Scientist: A leucine hangs off the very end of this target, just past its last helix. The protein is a DUF47 domain-containing protein from Candidatus Cloacimonadota, and the binder is a 72-residue minibinder.

Target: MALLMKTTKFVESQIDTFLDVVSDSGTLFLLGVEDYLQGRIDQFEERLEQIRENEKKADDLRVAVERYLYERTLIPENRGDVLAILENTDEVVDNIKDTLMQFSIEMPEIPAELNDLWVQTTRASTAAVEQLIFAVRSFFCDLSAVNNYIHKVYFFEREADQIGEKLRRQIFGLDIDLARKSHLRWFAIHIEQISDYAQAVCDRLAIYTIKRQL

Starting binder: NIDSIAELIREARAQNDSFFAFPLEELEDFLDRVERRLERGGSDEAIRKILRLIEQLVRLLRSILPRRERRR

Colleague: That leucine is target L214. The binder's second and third helices lie along the helix leading to it. All structures and shifts in binding here come from computation, not measurement.

Scientist: Binder F30 rests against target I210, K211 and L214. Explain what F30Y does to binding.

Colleague: It's predicted to enhance binding, so this design becomes the parent. Y30 keeps only L214, while binder F19 gains target R204 and I207. The added hydroxyl may favor a shifted seating.

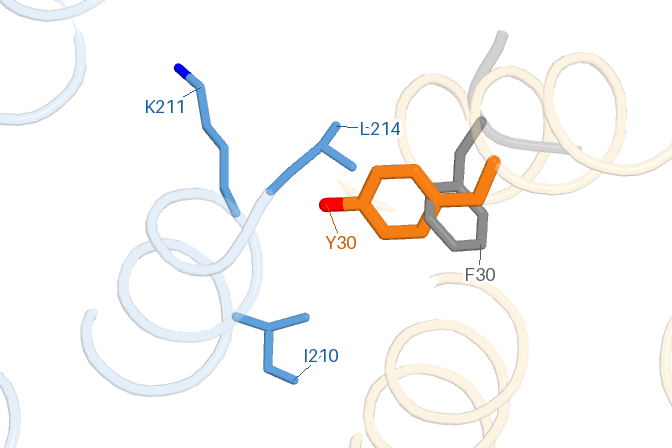
F30Y by target I210, K211 and L214, with the old side chain gray, the new one orange and target residues blue. Dashes in these pictures mark polar contacts in a single prediction; some don't hold up in repeat predictions, and the text doesn't count them.

Scientist: Binder F19 lies on target D203, R204 and I207, and binder L53 on I210, Q213 and L214. Tell me whether F19D/L53V affects binding.

Colleague: It seems to: predicted binding weakens sharply, and no reliable arrangement emerges. Aspartate near D203 is a suspect, but this pair can't separate the changes.

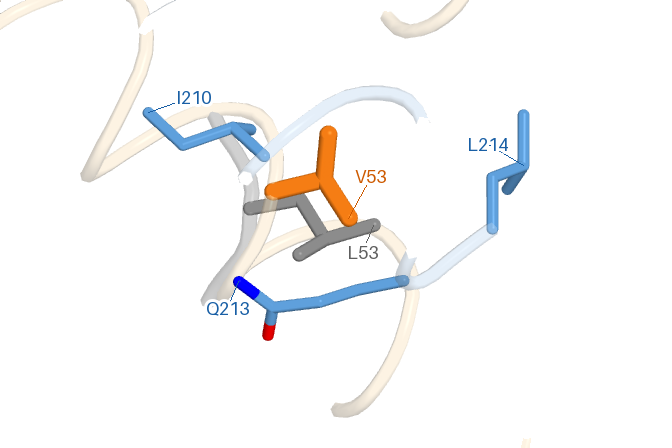
L53V by target I210, Q213 and L214.

Scientist: Is S18E/F19D an improvement? Binder S18 has no lasting target contact, unlike F19.

Colleague: No, a large predicted step backward, again without a trustworthy pose. The shared F19D suggests that losing the ring matters.

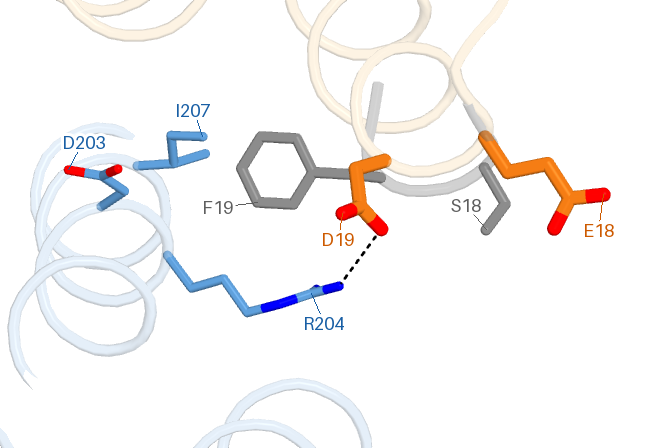
S18E/F19D with target D203, R204 and I207.

Scientist: Binder Y30 leans on target L214. Any penalty from Y30H?

Colleague: Yes, a heavy computed penalty. H30 still meets L214, but binder L53 and L57 lose I210, and Q56 loses its hydrogen bond to Q213. A smaller, more polar ring probably supports this hydrophobic cluster less well.

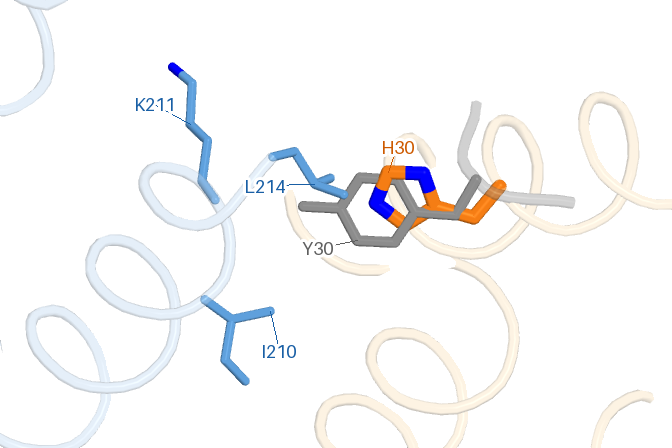
Y30H by target I210, K211 and L214.

Scientist: Would I5V/L53V/L57M tighten or loosen the grip? Binder I5 has no steady contact, L53 touches target I210, Q213 and L214, and L57 touches I210.

Colleague: Tighten it, in the model, and all three carry forward. V53 gives up I210, M57 spans I207 and I210, and binder K49 gains L214. Methionine's flexible reach may help, though no change is isolated.

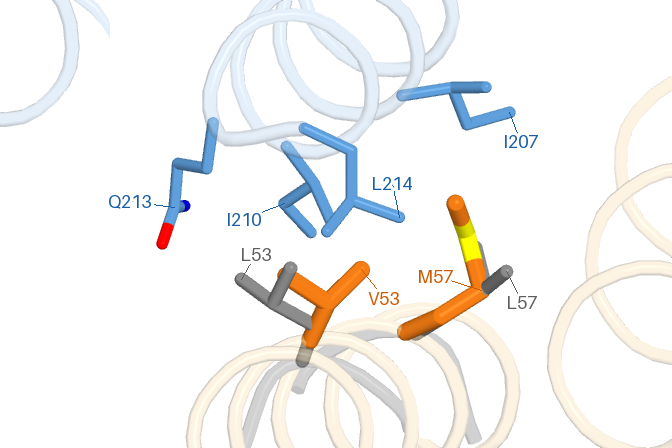
L53V/L57M with target I207, I210, Q213 and L214.

Scientist: Neither binder E25 nor R37 steadily touches the target in this parent. Explain what E25D/R37L does.

Colleague: It enhances predicted binding, giving a new parent. Neither new residue makes a lasting contact either, so the contacts don't explain the gain.

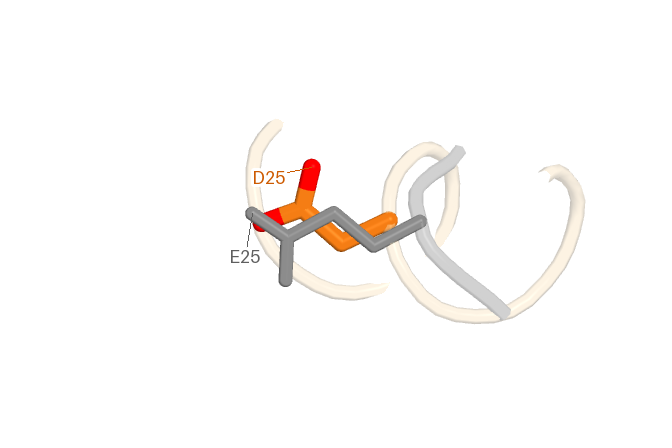
E25D, with no target residue close enough to draw.

Scientist: Binder P23 sits against target I207. Tell me whether P23M affects binding.

Colleague: It seems to: modelled binding weakens greatly. M23 keeps I207, but binder M57 loses it and K49 loses L214. Compact, rigid proline may let both helices settle where a long side chain interferes.

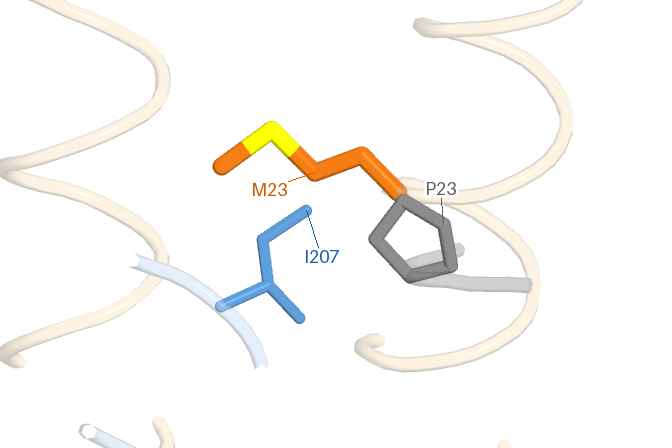
P23M beside target I207.

Scientist: Binder M57 covers target I207 and I210. Is M57S an improvement?

Colleague: No, it's predicted to be far worse, with no dependable placement. Small, polar serine probably can't cover those isoleucines as leucine or methionine does.

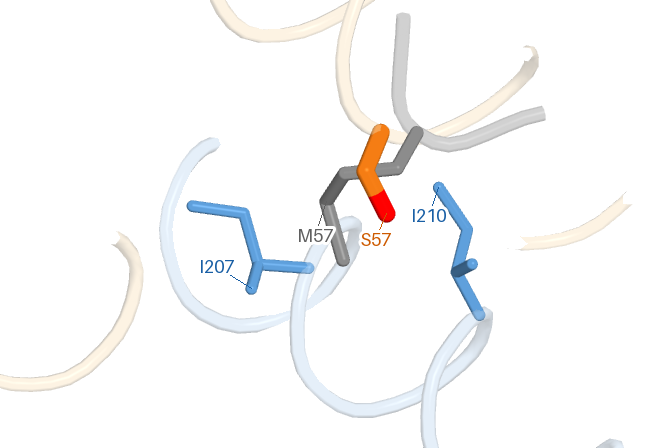
M57S with target I207 and I210.

Scientist: Any penalty from F22V/L61Y/R67E? Binder F22 contacts target I207, Y208 and K211, L61 grazes I207, and R67 touches Q199 and forms a salt bridge with D203.

Colleague: Yes, a predicted penalty. Y61 rests on I207, but V22 loses steady contact, and E67 trades the salt bridge for a like charge near target E157. Either loss could contribute.

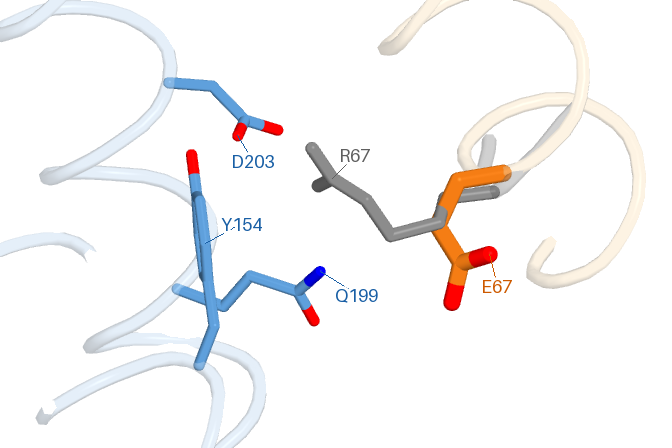
R67E with target Y154, Q199 and D203.

Scientist: Would P23M/R71K tighten or loosen the grip? Binder P23 touches target I207. R71 forms salt bridges with E157 and D196, rests against D196 and hydrogen-bonds to Q199.

Colleague: Loosen it, by prediction. K71 keeps both salt bridges but loses Q199, and M23 stays on I207 while binder M57 again leaves it. The drop is smaller than with P23M alone, so lysine adds no evident harm here.

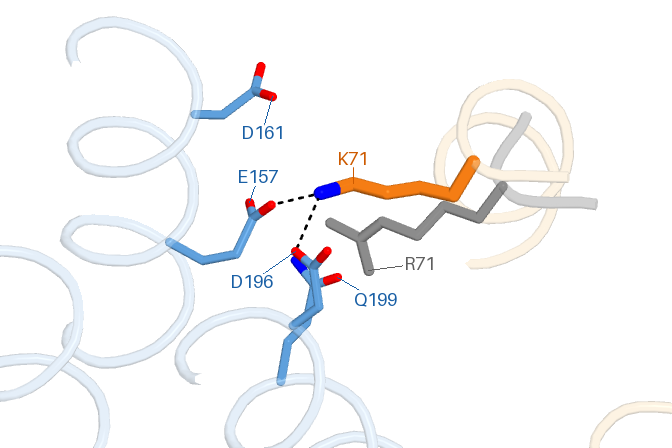
R71K with target E157, D161, D196 and Q199.

Scientist: Binder E26 only brushes target K211. Explain what E26N does.

Colleague: It impairs computed binding. N26 brushes K211 too, so the contacts say little. Perhaps a negative charge near that lysine helps even without a steady salt bridge.

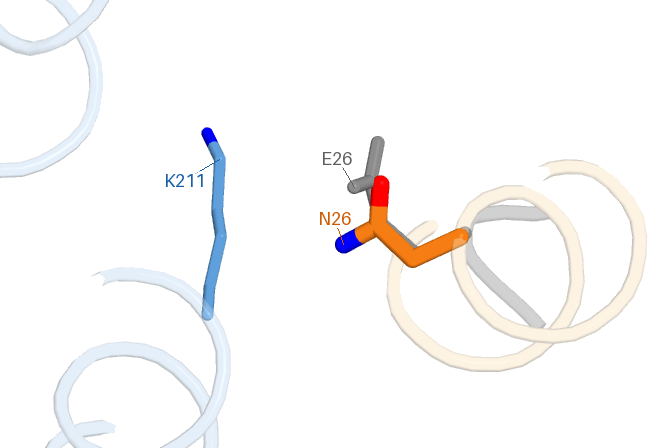
E26N near target K211.

Scientist: Tell me whether F19D alone affects binding, given binder F19's contacts with target D203, R204 and I207.

Colleague: It seems to: predicted binding falls steeply. D19 holds no steady contact, so this change alone could account for both earlier setbacks that include it. The ring probably covers I207 and the carbon stem of R204, whereas aspartate is short and shares D203's charge.

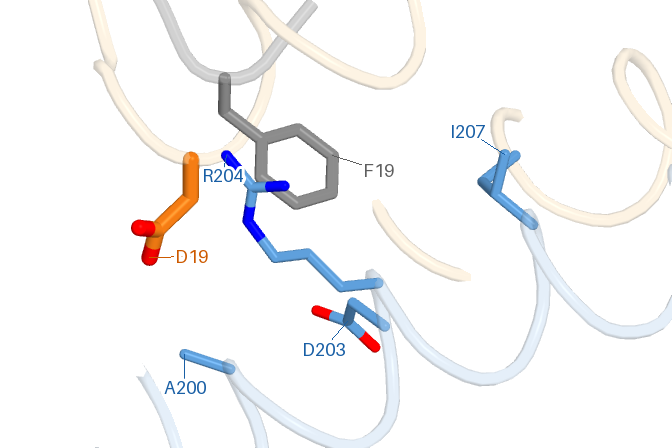
F19D with target A200, D203, R204 and I207.

Scientist: Is F19D/I50V/L60H an improvement? Besides F19's contacts, binder I50 skims target L214, and L60 sits on A206, I207 and I210.

Colleague: No, a big step backward in the model. D19 and V50 lack steady contacts. H60 keeps A206 and I207 and hydrogen-bonds to D203's backbone, but loses I210. With F19D present, the other two can't be judged.

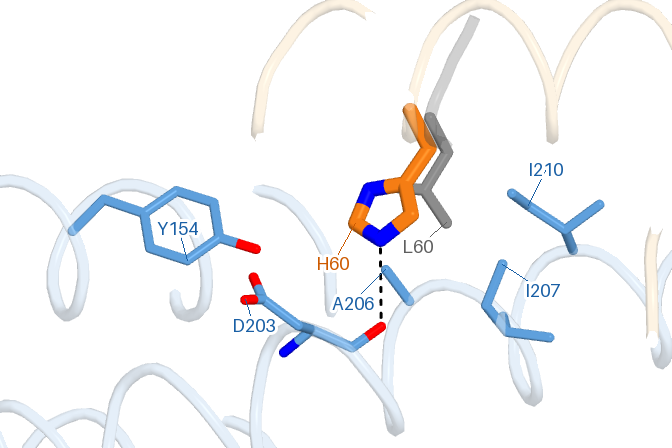
L60H with target Y154, D203, A206, I207 and I210.

Scientist: Any penalty from F19Q/V53W/Q56W? Binder F19 has those same partners, V53 touches target L214, and Q56 lies on I210 and hydrogen-bonds to Q213.

Colleague: Yes, a severe predicted one, with no convincing bound arrangement. Position 19 loses its ring, and two tryptophans may crowd the helix end, but their shares are unknown.

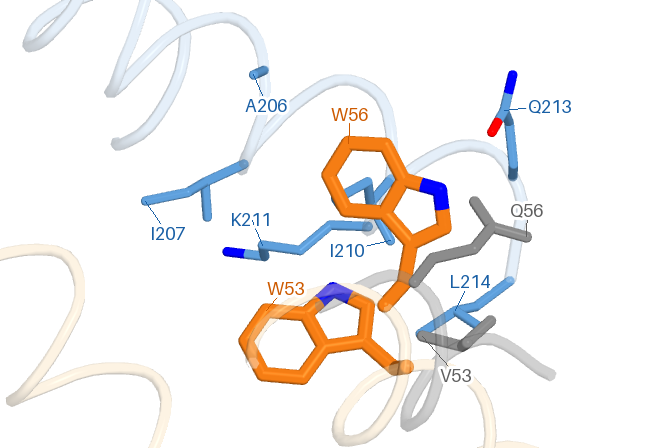
V53W/Q56W with target A206, I207, I210, K211, Q213 and L214.

Scientist: Would E26N/R71K tighten or loosen the grip? Binder E26 grazes target K211, and R71 engages E157, D196 and Q199.

Colleague: Loosen it greatly, the model says, more than E26N alone. N26 still grazes K211, but K71 has no steady partner. Since lysine keeps its salt bridges alongside P23M, it seems a less dependable anchor than arginine, whose broad tip can hold several partners.

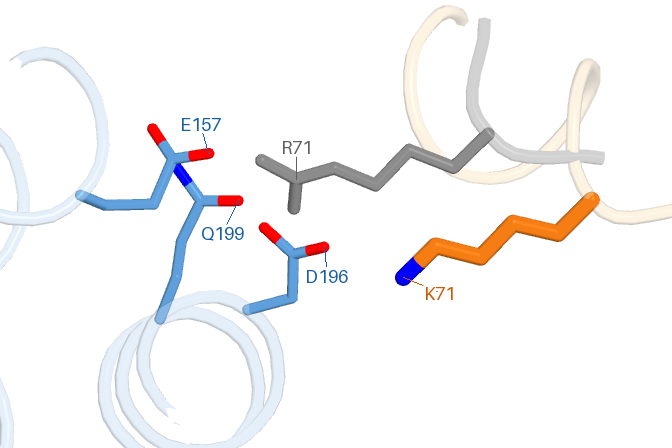
R71K with target E157, D196 and Q199.

Scientist: Binder R67 touches target Q199 and pairs with D203. Explain what R67N does.

Colleague: It's expected to impair binding. N67 hardly reaches Q199, and the salt bridge is gone. This acidic patch seems to suit a long, positive side chain, which also fits the design containing R67E.

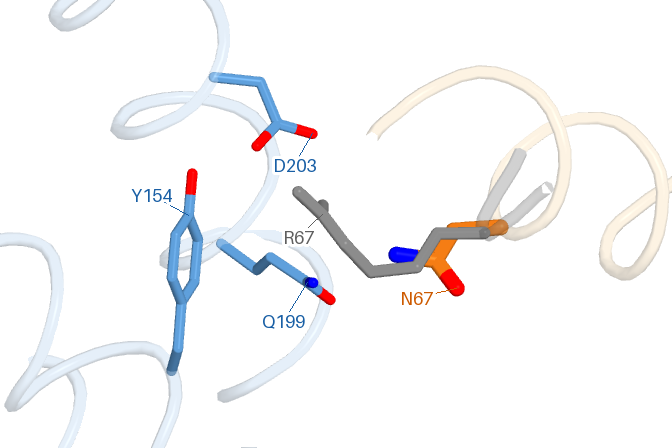
R67N with target Y154, Q199 and D203.

Scientist: Tell me whether I50K/L61V/I64N affects binding. Binder I50 and L61 lightly touch target L214 and I207 respectively, and I64 rests on D203.

Colleague: It seems to: computed binding weakens drastically, and no credible pose remains. Shrinking one hydrophobic residue and making two polar may disturb the binder's own core as well as the interface, but none is isolated.

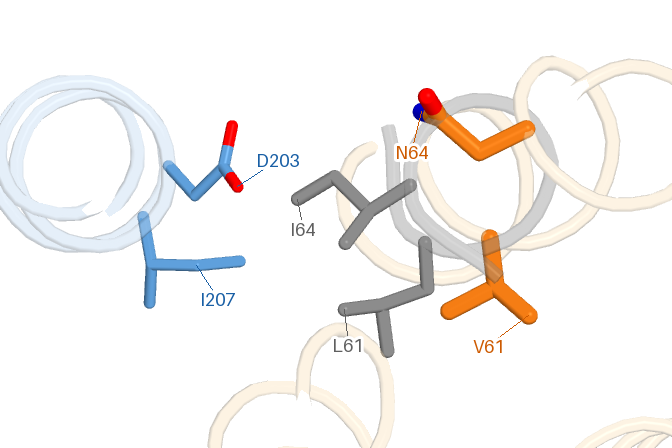
L61V/I64N with target D203 and I207.

Scientist: Which design comes out best overall?

Colleague: The one carrying I5V/E25D/F30Y/R37L/L53V/L57M. It's predicted to bind far better than the start, with a confidently modelled interface.

Final binder: NIDSVAELIREARAQNDSFFAFPLDELEDYLDRVERLLERGGSDEAIRKILRVIEQMVRLLRSILPRRERRR

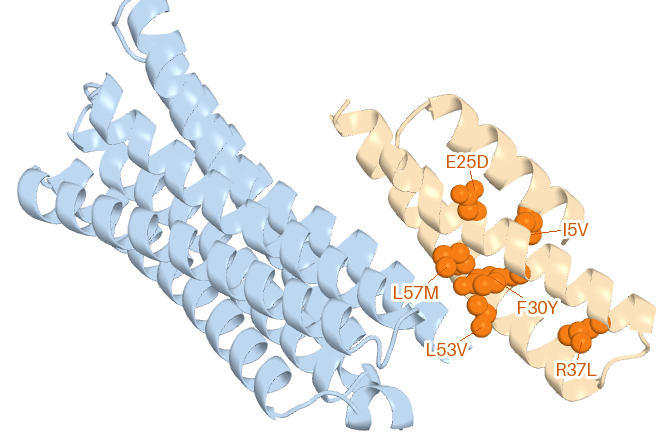
The final complex, target pale blue and binder pale orange, with side chains that differ from the start as orange spheres.

Scientist: What does this target want from a binder?

Colleague: The predictions favor hydrophobic cover over target I207, I210 and L214. On the binder, that means an aromatic F19, a compact P23, tyrosine at 30 and a long nonpolar residue such as methionine at 57. F22, V53, Q56, L60 and I64 complete the modelled surface, though none is changed alone.

Around that surface, the predictions favor complementary charge: arginine at 67 for target D203, arginine at 71 for E157 and D196, and glutamate at 26 near K211. They argue against aspartate at 19, methionine at 23, histidine at 30, serine at 57 and neutralizing the charge at 26 or 67.